The binder covers a largely hydrophobic surface of the target, a DUF6457 domain-containing protein from Actinomycetes. The surface is built from several helices and their connecting loops, with a few charged side chains at its rim.

Target sequence: MSTYPPGLDRWADELAPALGLSQADVPTEVLLDVTRDVAHAVLRPAGPITTYLIGLAVANGMSVEDAAARVHELVKAKEAG

Starting binder, a 94-residue minibinder: SADKRLAKKQAKGLLFAILTNILALVAKVAEDEKKGPSEELEKTKKDVKDFIKFALGIAAKVLTGKKSAKQVKKLVKQYLKYSMKLFDKAWKND

Co-folded model of the target and the binder:
Amino acid sequence: MSTYPPGLDRWADELAPALGLSQADVPTEVLLDVTRDVAHAVLRPAGPITTYLIGLAVANGMSVEDAAARVHELVKAKEAG
Amino acid sequence: SADKRLAKKQAKGLLFAILTNILALVAKVAEDEKKGPSEELEKTKKDVKDFIKFALGIAAKVLTGKKSAKQVKKLVKQYLKYSMKLFDKAWKND
């Protein structure tokens, strides 16, 4: 929970509206955890494509939390294999 | 139209990725700074700064004009190519 720099949330609060995104769509810790987990468990370059696909899922009405949970389930499956 | 709706969804996905990836790279740099100074760290910081300029340029293109789904897809491809290469480099020692 506290592994992220404290100023990062403030930056996200400024950047998200500049990009036309709601702050409710940017649970920073959840998103950073998913990105880190995918980079370590799947492939280092997989983070950006995963975040784009999460963004598409959100644009289609899925919550960020639900999308992140589904990604974590797939990551867990990869680590077990 | 169907094209405009798809373009808007793809644009939102791209902007979401841009935001999240910038935050992840800044967090990675901050984590690496705790390990002390190095030439490798200074190169990573420069690469992240260059990437942020590029990524915000892509965001500006998406935000400032109506684009077809094909045009947005091209921007997504450009963004993913650069960002995936940078992520591979930034996490190489993890």

At the start, the binder's first helix lay across the target's Leu8, Leu15, Leu19, Leu31, Thr51 and Tyr52. Its third helix ran past the target's Pro48 and Pro45 to Arg44, while the second contributed little. All structures and binding outcomes here were computed, and none came from an assay. Each mutant was built on and compared with the parent, meaning the best design up to that point.

## Mutant 1: F87H

Predicted binding improved after F87H. The binder's Phe87, on the third helix, had touched the target's Thr35, Gly47 and Pro48, whereas histidine kept only Pro48. Nearby, the binder's Leu80 reached target Tyr52, and its Asp88 settled against target Arg44. The smaller, more polar ring may have let the helix seat better. This mutant became the parent.

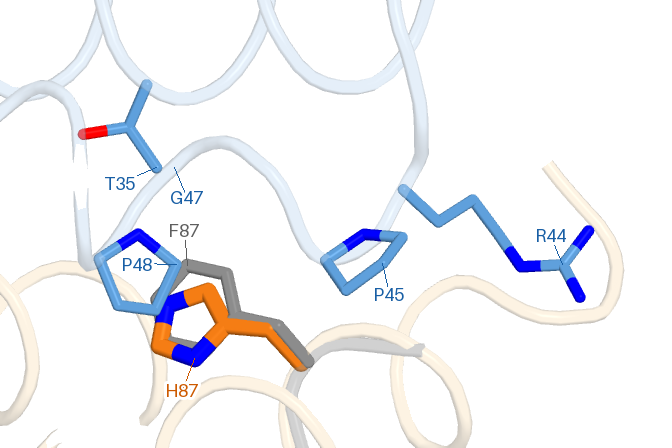
F87H near target Thr35, Arg44 and Pro48, with the old side chain gray, the new one orange and target residues blue. In every panel, a dashed line is a polar contact in that particular model; the text goes by what most predictions agree on, which may be fewer bonds.

## Mutant 2: V76A and H87F

Introducing V76A with H87F brought a decline in predicted binding. The binder's Ala76 still touched target Tyr52, as valine had. Phe87 regained target Thr35, but the binder's Asp88 lost its packing against Arg44. That fits the earlier preference for histidine, although the alanine may have contributed. Neither mutation was kept.

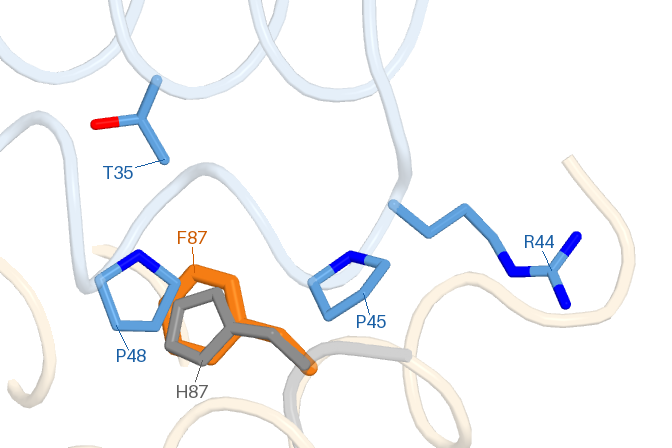
H87F beside target Thr35, Arg44 and Pro48.

## Mutant 3: G13Q and L23H

The G13Q, L23H form was predicted to grip the target far less tightly, and could not be placed reliably. In the parent's first helix, Gly13 had grazed the target's Thr51, Tyr52, Gly55 and Leu56, and Leu23 had rested against its Leu8, Trp11 and Ala12. Glutamine may have been too large, or histidine too polar. The pair was dropped.

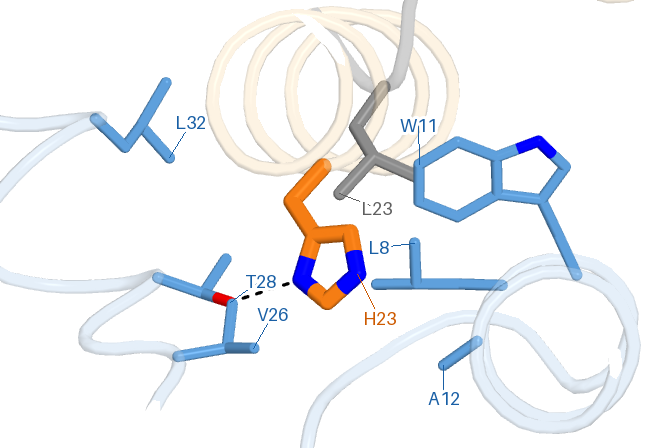
L23H among target Leu8, Trp11 and Ala12.

## Mutant 4: G13A

With G13A in place, modelled binding was stronger than the parent's. Where glycine had only brushed the surface, the binder's new methyl group sat against target Tyr52, Gly55 and Leu56. Alanine probably filled a shallow hollow, and it also favors a helix more than glycine does. Although the binder's Lys12, Leu14 and Ala17 each gave up a contact, its Trp91 reached target Ala39. Ala13 was carried forward.

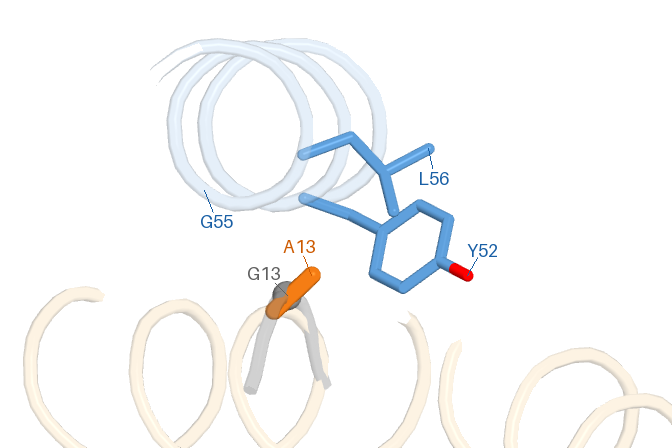
G13A against target Tyr52, Gly55 and Leu56.

## Mutant 5: Q10L

Q10L proved inconsequential for predicted binding. Like the glutamine before it, the binder's Leu10 only skimmed target Tyr52 and Leu56, so the added hydrophobic surface probably had little to bury itself against. The parent stayed.

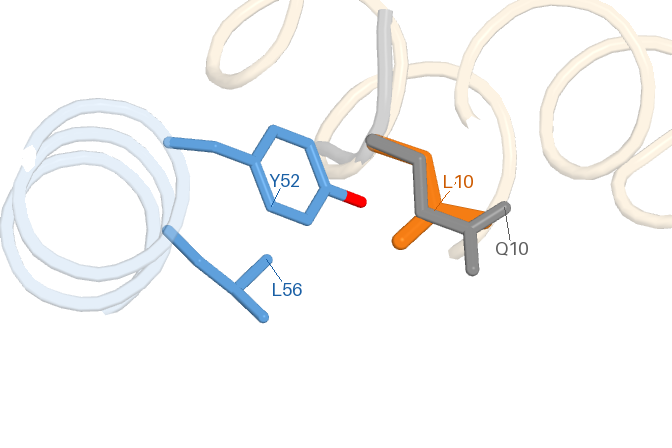
Q10L near target Tyr52 and Leu56.

## Mutant 6: A17L

For A17L, predicted affinity fell steeply from the parent's. The binder's Ala17 had touched only target Tyr52, and leucine reached Pro48 and Thr51 as well. However, the binder's Asn21 lost its hydrogen bond to target Thr51, and its Ala24 and Ala27 lost contacts farther along. The branched side chain may have wedged the first helix away from the surface. Alanine was retained.

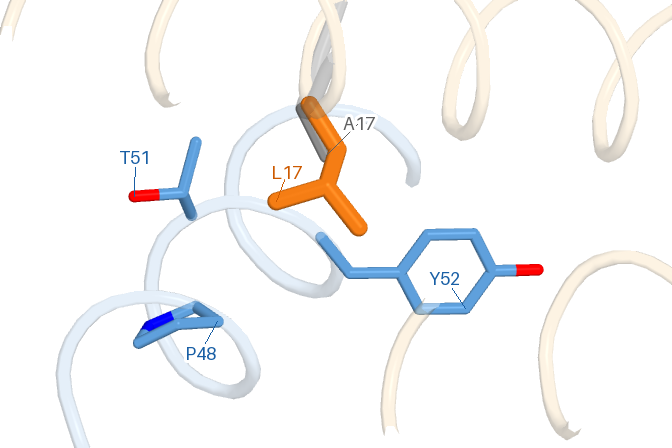
A17L beside target Pro48, Thr51 and Tyr52.

## Mutant 7: M84V

Computed binding deteriorated sharply after M84V. Valine touched the same target residues as the binder's Met84, namely Pro45, Pro48 and Ile49, so the local contacts do not explain the drop. Elsewhere the binder's Ala24, Leu80 and Trp91 each lost a partner. A short, β-branched side chain may have supported the third helix poorly. Methionine stayed.

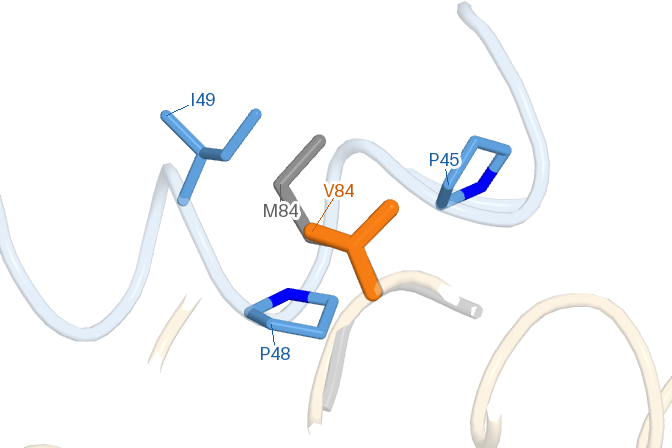
M84V against target Pro45, Pro48 and Ile49.

## Mutant 8: A17Y and H87Y

Combining A17Y and H87Y gave a large decline in predicted binding, with no trustworthy model of the complex. In the parent, Ala17 had lain against target Tyr52 and His87 against target Pro48. Both positions had already fared worse with a bulkier residue, so crowding is plausible, but neither tyrosine can be singled out. Both were discarded.

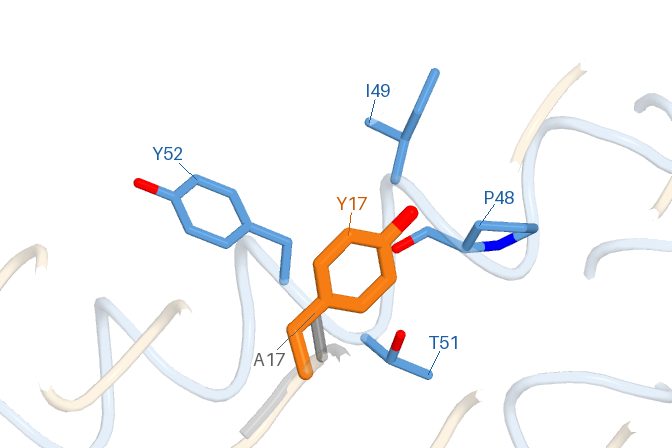
A17Y near target Pro48, Thr51 and Tyr52.

## Mutant 9: L80E

The L80E binder was expected to hold the target less tightly. Its Leu80 had covered target Pro48 and Ile49. Glutamate kept Pro48 and replaced the packing against Ile49 with a hydrogen bond to that residue's backbone. The bond probably did not repay the cost of putting a charge on a nonpolar patch, and leucine was kept.

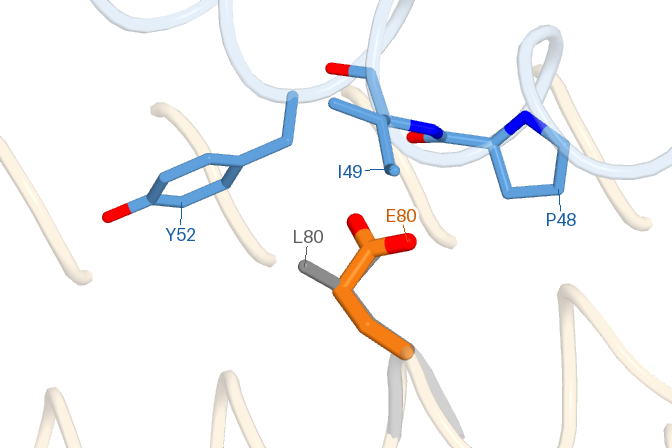
L80E beside target Pro48, Ile49 and Tyr52.

## Mutant 10: L19D

With L19D in place, predicted binding was far weaker than the parent's. The binder's Leu19 had nestled among target Leu15, Ala16, Leu21 and Val26. Aspartate touched only Trp11 and Leu15, the binder shifted, and its Leu23 lost all three target partners. This greasy pocket presumably could not accommodate a carboxylate. The parent was unchanged.

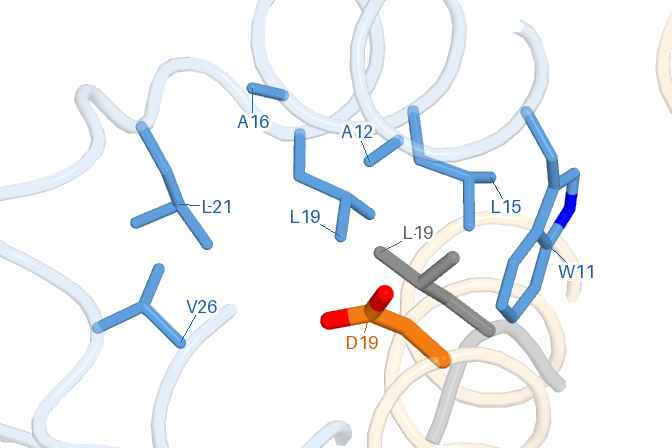
L19D among target Trp11, Leu15, Ala16, Leu21 and Val26.

## Mutant 11: A13E and L19F

A13E with L19F was strongly detrimental in the prediction, and no dependable binding position emerged. Glutamate brought length and charge to the spot where the binder's Ala13 had met target Gly55, while phenylalanine demanded more room than Leu19 had needed beside target Leu15 and Val26. Either could have been responsible, and neither was kept.

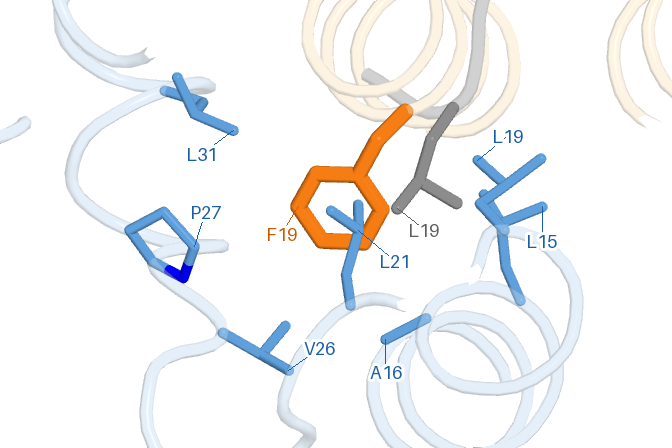
L19F among target Leu15, Ala16, Leu21 and Val26.

## Mutant 12: Q10L and T20V

For Q10L with T20V, computed affinity improved on the parent's. The binder's Leu10 again hardly engaged the target, and since Q10L alone had been neutral on this parent, T20V was the likely cause. Valine kept threonine's contacts with target Leu31 and Thr51, replacing a hydroxyl with a methyl that probably suited Leu31 better. The binder's Glu31 also formed a salt bridge to target Arg36. Both mutations were carried forward.

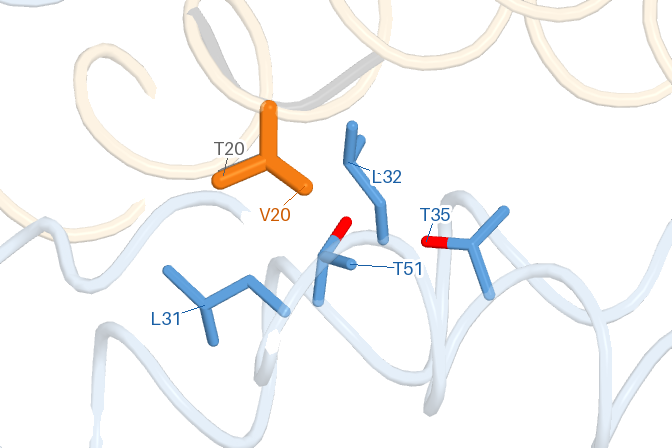
T20V near target Leu31, Thr35 and Thr51.

## Mutant 13: A30P

Modelled binding improved after A30P. Ala30, in the loop following the binder's first helix, had touched target Pro5, whereas proline made no lasting contact, and the salt bridge from neighboring Glu31 disappeared. Meanwhile the binder's Trp91 gained target Arg36 and His40, and its Lys9 regained packing against Asn60. The benefit was presumably indirect, perhaps from a stiffer loop. This mutant became the parent.

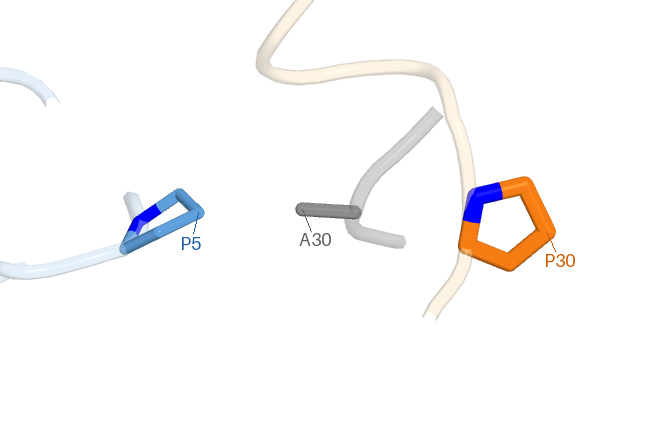
A30P near target Pro5.

## Mutant 14: V26L

Introducing V26L produced no real shift in predicted binding. Valine and leucine at this binder position both touched only target Leu8, so the extra carbon found no new partner. Valine stayed.

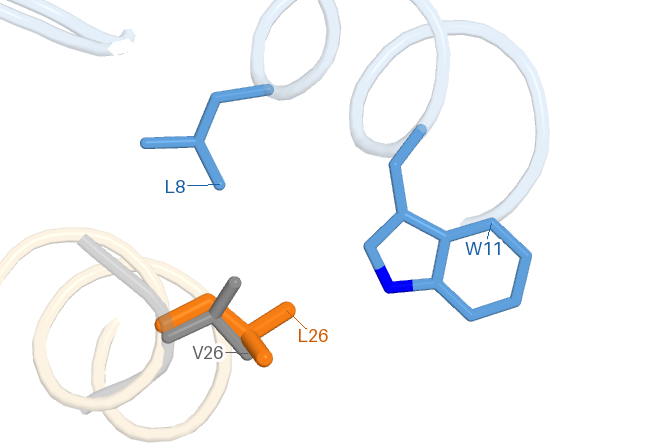
V26L beside target Leu8 and Trp11.

## Mutant 15: V20L and L23W

The V20L, L23W form was predicted to bind far less tightly, and its placement was unreliable. The binder's Val20 had fitted against target Leu31 and Thr51, and its Leu23 against Leu8, Trp11 and Ala12. Enlarging both, a helical turn apart, may have overfilled the interface, though their separate effects are unknown. The pair was dropped.

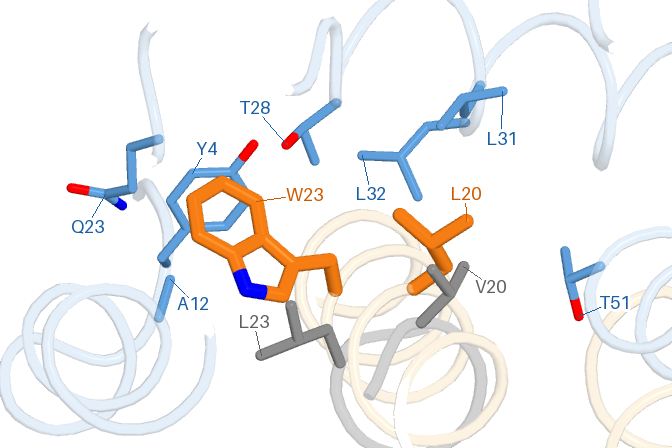
V20L and L23W near target Ala12, Leu31, Leu32 and Thr51.

## Mutant 16: L15N and V76Q

With L15N and V76Q in place, expected binding was about the same as the parent's. The binder's Leu15 had lain against target Leu19, and asparagine hydrogen-bonded to that residue's backbone instead. Gln76 kept valine's contact with target Tyr52. Both sites seemed tolerant of polar groups, unless opposing effects cancelled. Neither mutation was adopted.

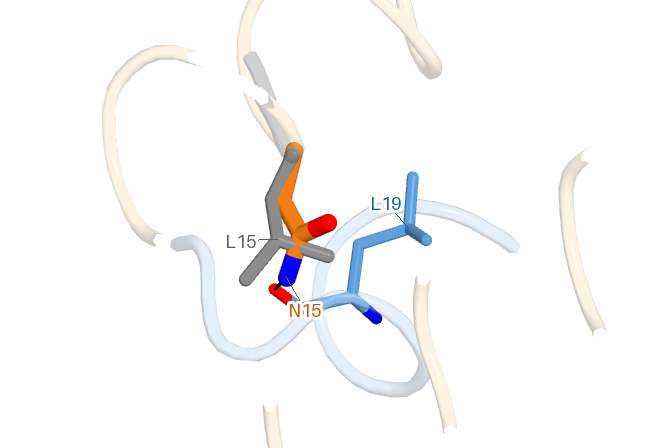
L15N beside target Leu19.

## Mutant 17: L15F

L15F made little difference to predicted binding. Phenylalanine touched target Leu19 just as leucine had, while the binder's Leu63 lost that contact and its Ile22 gained target Leu15. Together with the asparagine result, this suggested a permissive position at the edge of the interface. The parent stayed.

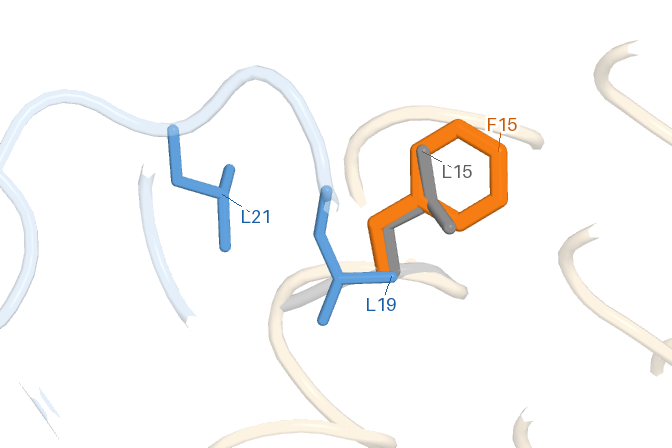
L15F near target Leu19 and Leu21.

## Mutant 18: A17M

For A17M, computed affinity did not depart appreciably from the parent's. Methionine kept alanine's contact with target Tyr52 and added Pro48, while the binder's Leu80 lost Tyr52. Unlike leucine, it spared the hydrogen bond from binder Asn21 to target Thr51. An unbranched, flexible chain may fit where a branched one does not, although the parent had changed in between. Alanine remained.

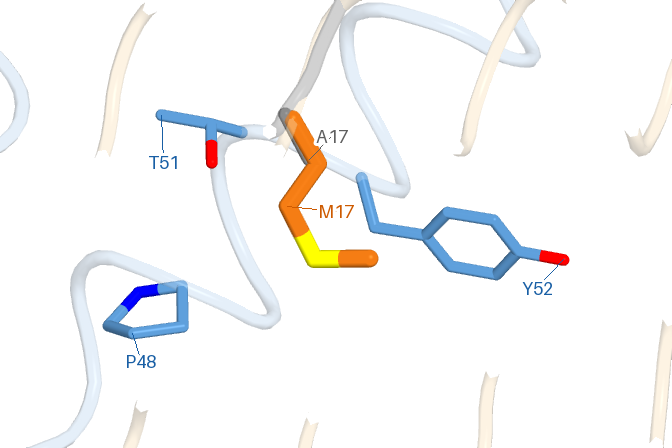
A17M beside target Pro48, Thr51 and Tyr52.

## Mutant 19: K9R

Predicted binding remained comparable after K9R. Arginine preserved the contact of the binder's Lys9 with target Ala59 and its hydrogen bond to Asn60, losing only the packing against Asn60. Either long, basic side chain seemed adequate, and lysine was kept.

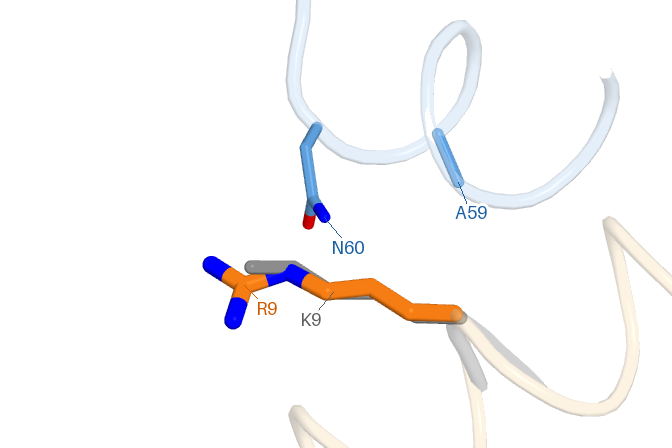
K9R near target Ala59 and Asn60.

## The final design

The best design was mutant 13, carrying Q10L, G13A, T20V, A30P and F87H. It was predicted to bind far better than the starting binder, with a confidently modelled interface.

Final sequence: SADKRLAKKLAKALLFAILVNILALVAKVPEDEKKGPSEELEKTKKDVKDFIKFALGIAAKVLTGKKSAKQVKKLVKQYLKYSMKLHDKAWKND

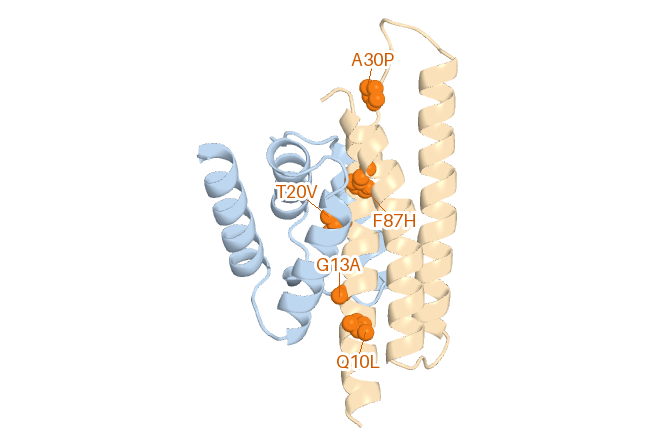
The final complex, with the target pale blue, the binder pale orange and side chains that differ from the start as orange spheres.

The predictions favor a first helix with closely fitted nonpolar side chains. These are alanine at 13 against target Gly55, alanine at 17 against Tyr52, leucine at 19 in the pocket by Leu15 and Val26, valine at 20 against Leu31, and leucine at 23 against Trp11. The binder's Phe16, against target Leu31 and Ile54, and its Asn21, bonded to Thr51, belong to this core but were never varied.

On the third helix, they favor leucine at 80, methionine at 84 and histidine at 87 around target Pro48. The binder's Asp88 and Trp91, also unvaried, hold the rim at target Arg44. Proline suits binder loop position 30, while positions 9, 10, 15 and 26 appear forgiving.

The predictions disfavor acidic residues at binder positions 19 and 80, leucine at 17 and valine at 84. Less certainly, since these came only in pairs, they warn against long polar side chains at 13 and against bulkier or polar ones at 19, 20 and 23.